Editing a nanobody against a Treponema BrnT family toxin

The target is a BrnT family toxin from Treponema: MTVFSSDDTCEWDSEKNLINIKKHHLSFETASKVFLDPLFLEIPDEEHSETEQRYQGFGNINGIAVVTVFYTERCSDGKERHRLISARGLDPQEKKAYDEFIKSYTGTN

The starting nanobody, numbered sequentially along its chain, is: EVQLVESGGGLVQAGGSLRLSCVASGIISDLHTMAWYRQPPGNERDWVATIKGPGTMYADSVKGRFTVSRDNAKNTLYLQMNSLEPEDTATYYCWDSQNKIWGQGTLVTVSS

The predicted pose of the binder on its target:
Amino acid sequence: MTVFSSDDTCEWDSEKNLINIKKHHLSFETASKVFLDPLFLEIPDEEHSETEQRYQGFGNINGIAVVTVFYTERCSDGKERHRLISARGLDPQEKKAYDEFIKSYTGTN
Amino acid sequence: EVQLVESGGGLVQAGGSLRLSCVASGIISDLHTMAWYRQPPGNERDWVATIKGPGTMYADSVKGRFTVSRDNAKNTLYLQMNSLEPEDTATYYCWDSQNKIWGQGTLVTVSS
């Protein structure tokens, strides 16, 4: 069942959200706030783009936690939304690359 | 519609250098991500480098040898490739997150 975020910028399947909470301890409600990060980083996810182009995003939630989201772009009823597929914390390689990006972006070092 | 055109590829000897360019036909905001990818012959497209504003990051295989930069006045993304190795042989593509588009690619061949 498709659920929409409170600001209507995201959507997701309610059962996938429950699976993501169980597996990664992160709700799509919480993860969707990553799109508010001005340093949000999007890349194409070519490995999983068989029938629909997928994207991977990285960002900070409320200045507290860095997460990655996997999503597609959807348009329904004239409204564009990010459809969340999964969300999790960063693995060590992702964290290394993301920290490098943040250091170069902010000029710390 | 915005389009991306890569150029600067060619044949170069191992140890050599090339500078690739990716020219956008319209304005691309420096607040959006641009990236370089490459596709070796017979293989999948691999990430090379990403830039957003002053921030950059690189794949481990090119770190220290490749530098991504952009000239916003010219709507151009660059990839400076130094100390080229035969394993760098690939078609190089640029990608723009603002319009979610790819360029057509430029072939780099590094001979031993």

All structures and binding outcomes here come from computed models of the complex, not from measurement.

The first variant combines T50V in CDR2 with K100Q in CDR3. T50 only grazes target L41, while K100 forms a salt bridge with target E42 and lies against target Y55 and E73. The pair is predicted to improve binding and becomes the baseline. V50 meets target L41 and I43, and Q100 trades the salt bridge for a hydrogen bond to target Y55. Valine plausibly suits this nonpolar patch better than threonine, though neither edit is tested alone.

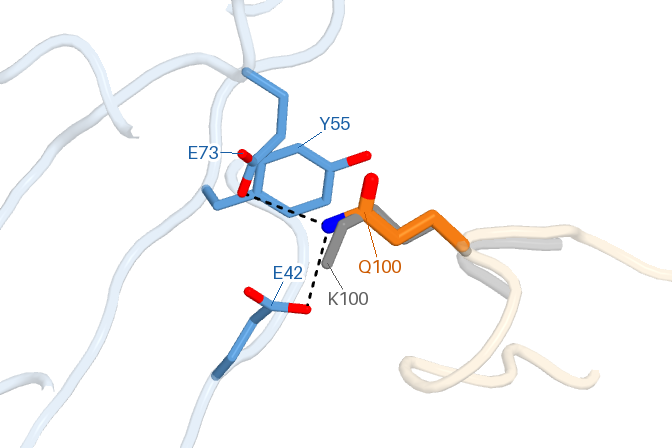
K100Q beside target E42, Y55 and E73, with the old side chain gray, the new one orange and the target's residues blue. Dashes in these pictures mark polar contacts in a single prediction; only those that persist from model to model count as bonds in the text.

Next come K52R and G55S in CDR2. K52 hydrogen-bonds to the backbone of target F40 and rests on target L41 and F101, while G55 skims the target helix at F101, S104 and Y105. The variant is far inferior by the score. Both new residues make backbone hydrogen bonds, but R52 leaves target L41 and binder T56 loses its bond to target S104. The larger side chains may displace the loop.

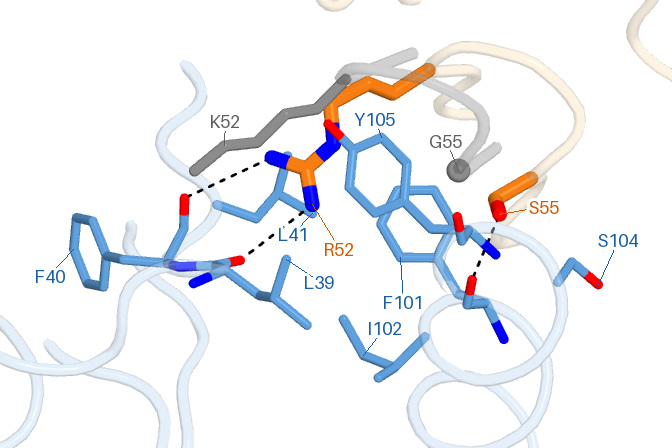
K52R and G55S among target L39, F40, L41, F101 and Y105.

P54F and G55M replace a proline resting on target Y105 and the glycine beside it. Predicted binding is severely impaired, and the model finds no reliable placement for the nanobody. Two bulky residues may be more than this turn can hold.

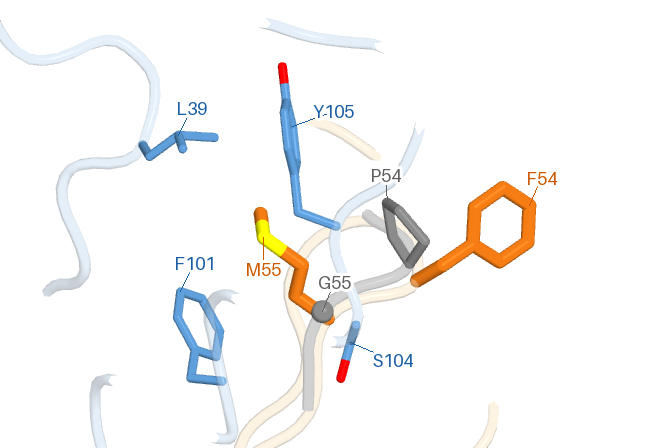
P54F and G55M near target F101, S104 and Y105.

G53S and P54N alter the same turn, where G53 brushes target Y105 and P54 sits against it. These edits are expected to reduce affinity sharply. No dependable complex emerges, perhaps because glycine and proline together favor the loop shape needed here.

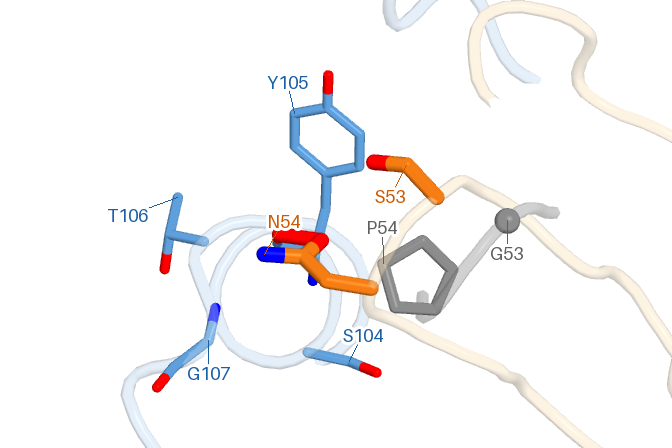
G53S and P54N near target S104, Y105 and T106.

In CDR3, S97F changes a small residue that touches target E42. The edit is expected to hurt. F97 reaches target Y55 as well as E42, but binder W95 loses E42 and the salt bridge from binder R45 to target E46 disappears. The ring probably disturbs its neighbors enough to outweigh what it adds.

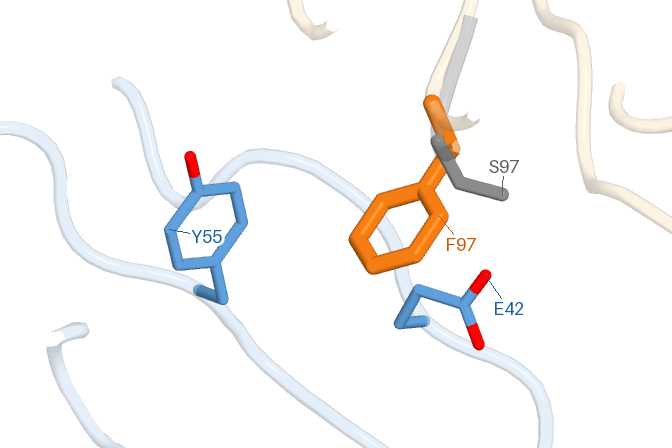
S97F with target E42 and Y55.

K52M alone edits the lysine that bonds to the backbone of target F40 and lies along target L41 and F101. It is predicted to impair binding greatly, leaving no trustworthy docked structure. Methionine keeps a long, flexible chain but lacks the charged amino group, so that group and its hydrogen bonding appear essential.

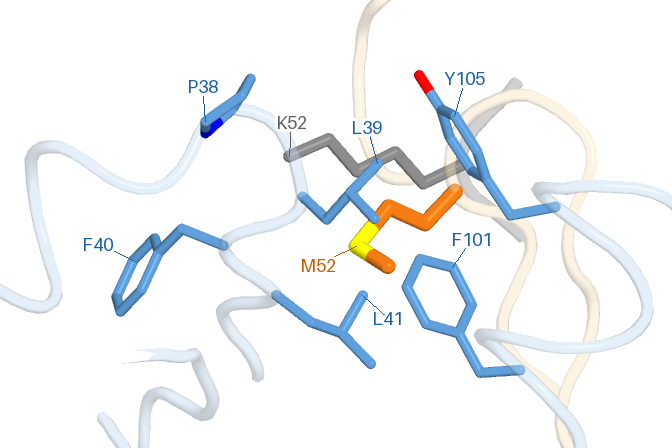
K52M overlaid on the baseline pose, near target P38, F40, L41 and F101.

K52W and P54Q change both that lysine and the proline against target Y105. By the score, the result is far inferior, and the binder's position becomes uncertain. A rigid indole is unlikely to reproduce lysine's reach to the target backbone, although P54Q may contribute too.

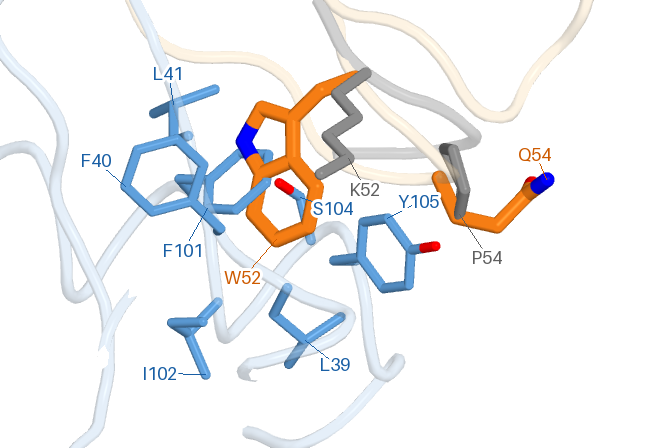
K52W and P54Q overlaid on the baseline pose, near target F40, L41, F101 and Y105.

Another variant pairs K52L, at the contact with target F40, with T56S, whose original residue makes a backbone hydrogen bond with target S104. A large drop in affinity is expected, with no settled binding mode. Leucine's inability to donate a side-chain hydrogen bond could explain this without involving T56S.

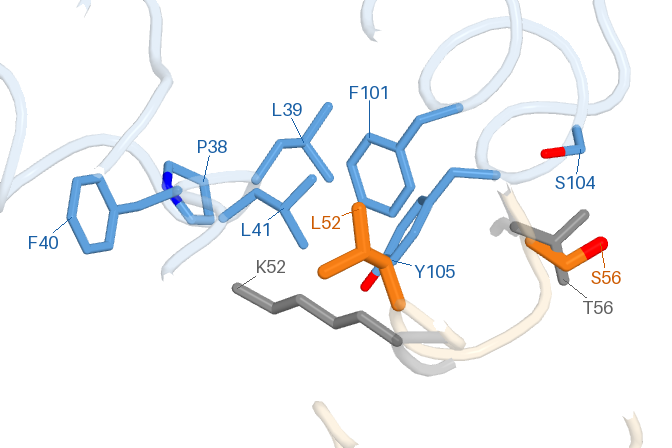
K52L and T56S overlaid on the baseline pose, near target F40, F101 and S104.

P54R replaces the proline on target Y105, while Q100K replaces the glutamine bonded to target Y55. Predicted binding is essentially unchanged, and the baseline stays. R54 only skirts target S104, Y105 and G107, and K100 restores the salt bridge to target E42. Either both edits are tolerated or their effects cancel.

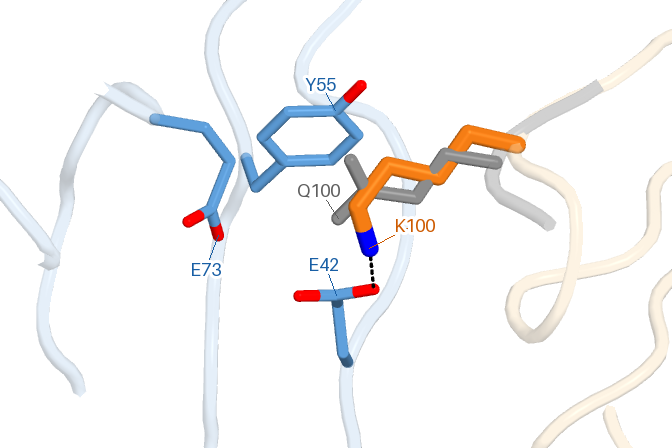
Q100K beside target E42, Y55 and E73.

N99D changes a CDR3 residue that has no persistent contact with the target. The edit is expected to enhance affinity and joins the baseline. D99 also stays clear of the target, while neighboring Q100 gains contact with target E73 and loses its hydrogen bond to target Y55. The contacts do not clearly explain the gain.

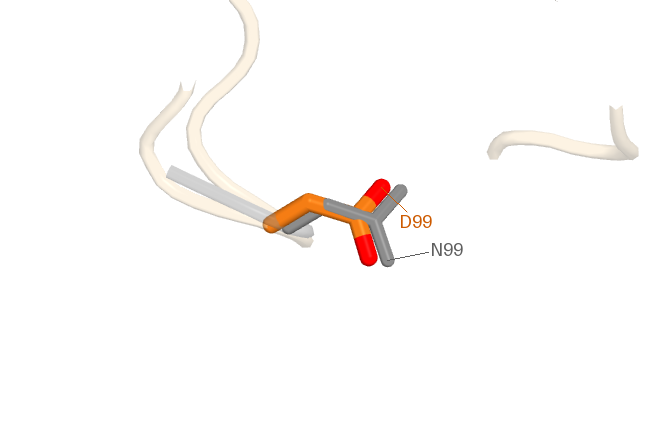
N99D, with no target residue close enough to be drawn.

T56Y and W95H follow. T56 makes a backbone hydrogen bond with target S104, and W95 in CDR3 spreads across target E42, I43, P44 and Y55. The combination is expected to hurt badly. Y56 adds contacts with target E100 and F101, but H95 retains only target P44. Losing tryptophan's broad surface is the likelier cause, though the edits are not separated.

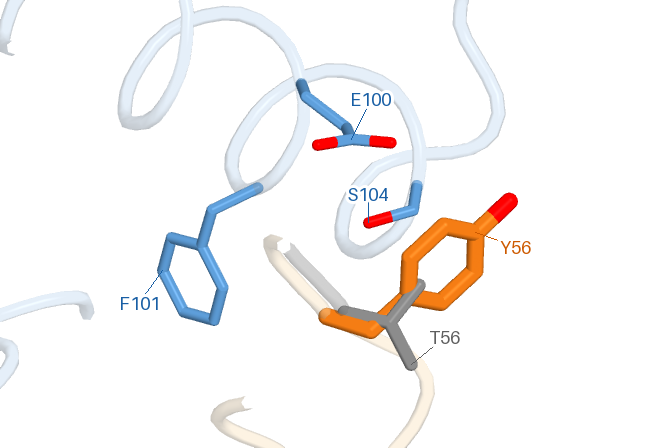
T56Y with target E100, F101 and S104.

G55P and S97P introduce prolines where the binder lightly touches the target, along the F101 to Y105 helix and at E42 respectively. Binding is predicted to be much impaired, and the model cannot place the binder with assurance. Proline restricts the backbone and removes its amide hydrogen, which could distort either loop.

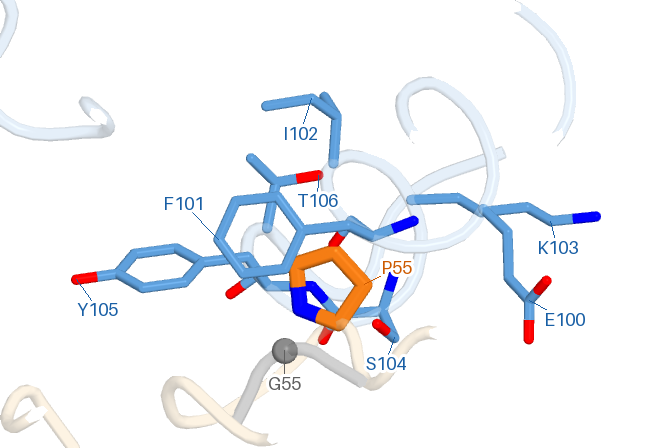
G55P overlaid on the baseline pose, near target F101, S104 and Y105.

T33N in CDR1 is tried with Y58H in CDR2. T33 rests on target L41, and Y58 hardly reaches target E100. This variant is superior by the score, so both edits carry forward. N33 keeps L41 and hydrogen-bonds to the backbone of target E42, while H58 engages target E100 through both backbone and side chain. Either new polar attachment could account for the gain.

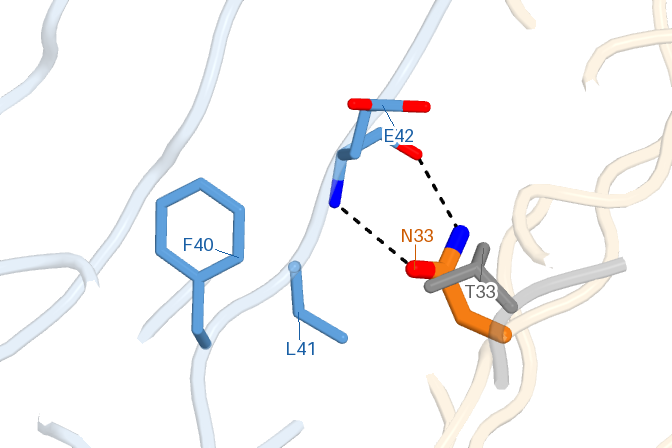
T33N beside target F40, L41 and E42.

G55A and S97P edit the glycine skimming target F101, S104 and Y105 and the serine against target E42. Affinity is expected to fall steeply, and no credible arrangement is found. Even a methyl group may be too much at binder position 55, but S97P, shared with the G55P variant, could explain both outcomes.

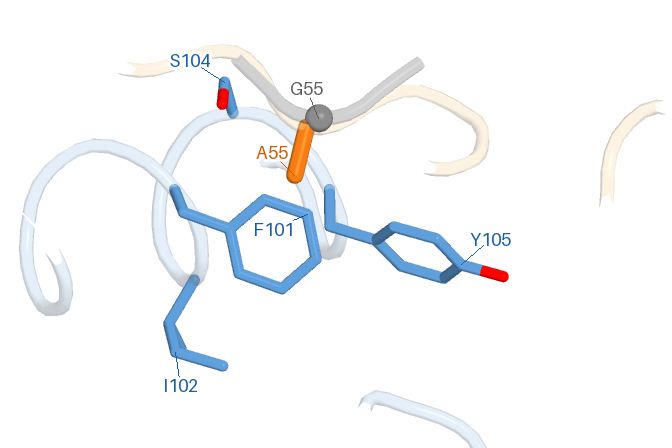
G55A overlaid on the baseline pose, near target F101, S104 and Y105.

H58Y and Q100K restore two starting residues. H58 bonds to target E100, and binder Q100 now hydrogen-bonds to target E42 and E73 while touching target Y55. The reversal is predicted to impair binding. K100 regains its salt bridge with target E42, but Y58 loses the bonds to target E100. Since Q100K appeared earlier in a neutral variant, losing histidine is the more likely cause.

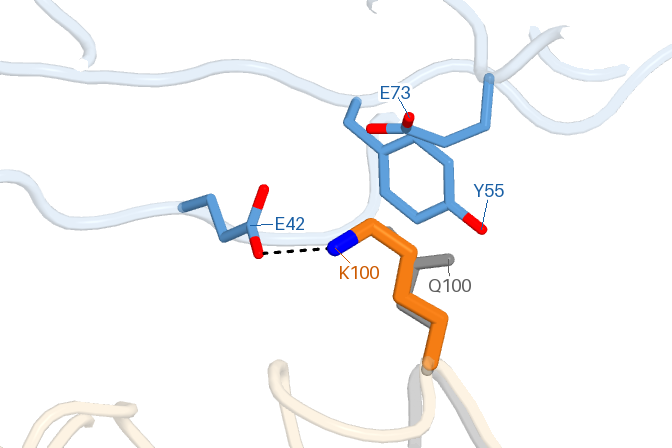
Q100K with target E42, Y55 and E73.

P54R and S97T change the residues resting on target Y105 and E42, respectively. The variant is inferior by the score. Yet R54 gains hydrogen bonds to the backbone of target Y105 and T106, and T97 gains one to the backbone of target E42. These contacts leave the decline unexplained, and show that extra hydrogen bonds need not make a better design.

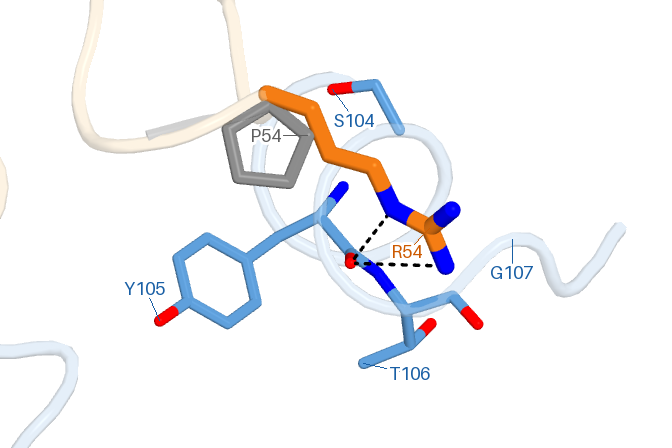
P54R near target S104, Y105, T106 and G107.

K52L is combined with S97D. K52 now bonds to the backbones of target P38 and F40, and S97 touches target E42. The edits are predicted to impair binding heavily, with no convincing complex. Leucine again removes the amino group, and aspartate may add repulsion from target E42.

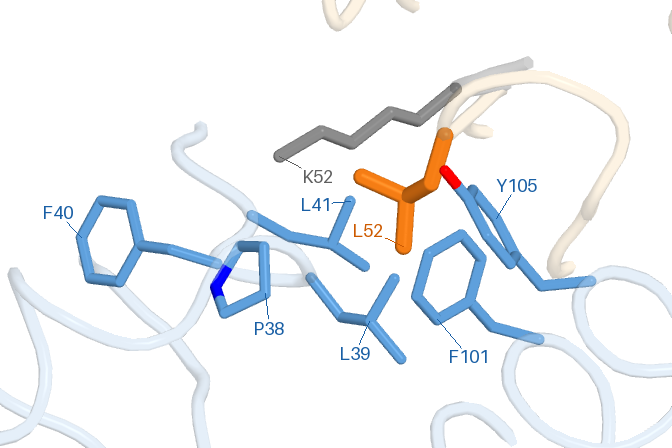
K52L overlaid on the baseline pose, near target P38, F40, L41 and F101.

The best design carries T33N, T50V, Y58H, N99D and K100Q. It is far superior to the start by the score, and its interface is predicted with confidence. Its sequence is: EVQLVESGGGLVQAGGSLRLSCVASGIISDLHNMAWYRQPPGNERDWVAVIKGPGTMHADSVKGRFTVSRDNAKNTLYLQMNSLEPEDTATYYCWDSQDQIWGQGTLVTVSS

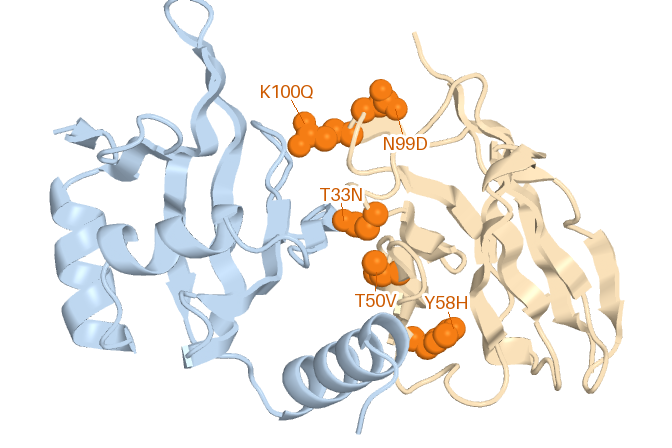
The whole final complex, with the target pale blue, the binder pale orange and side chains that differ from the start as orange spheres.

The predictions favor a binder that spans two target surfaces, the stretch from P38 to E46 and the helix from Q93 to Y105. Binder position 52 has the clearest requirement: a lysine that reaches the backbone of target P38 and F40 while lying along target L41 and F101. Binder V50 and M57 supply nonpolar side chains around target L41, and W95, Y37 and W102 supply aromatic ones around target P44.

Around these, the models favor well-placed polar groups. Binder N33 bonds to the backbone of target E42, H58 to target E100, and Q100 to target E42 and E73, although lysine may also serve at binder position 100. Framework D60 and K63 pair with target K96 and E100, respectively. Aspartate is preferred to asparagine at binder position 99, for reasons that remain unclear.

The predictions argue against replacing binder K52 or putting a bulky ring at S97. With less certainty, because the edits came in pairs, they also discourage shrinking binder W95, placing proline or an acid at position 97, and giving side chains to G53 or G55 in the turn that meets the target helix.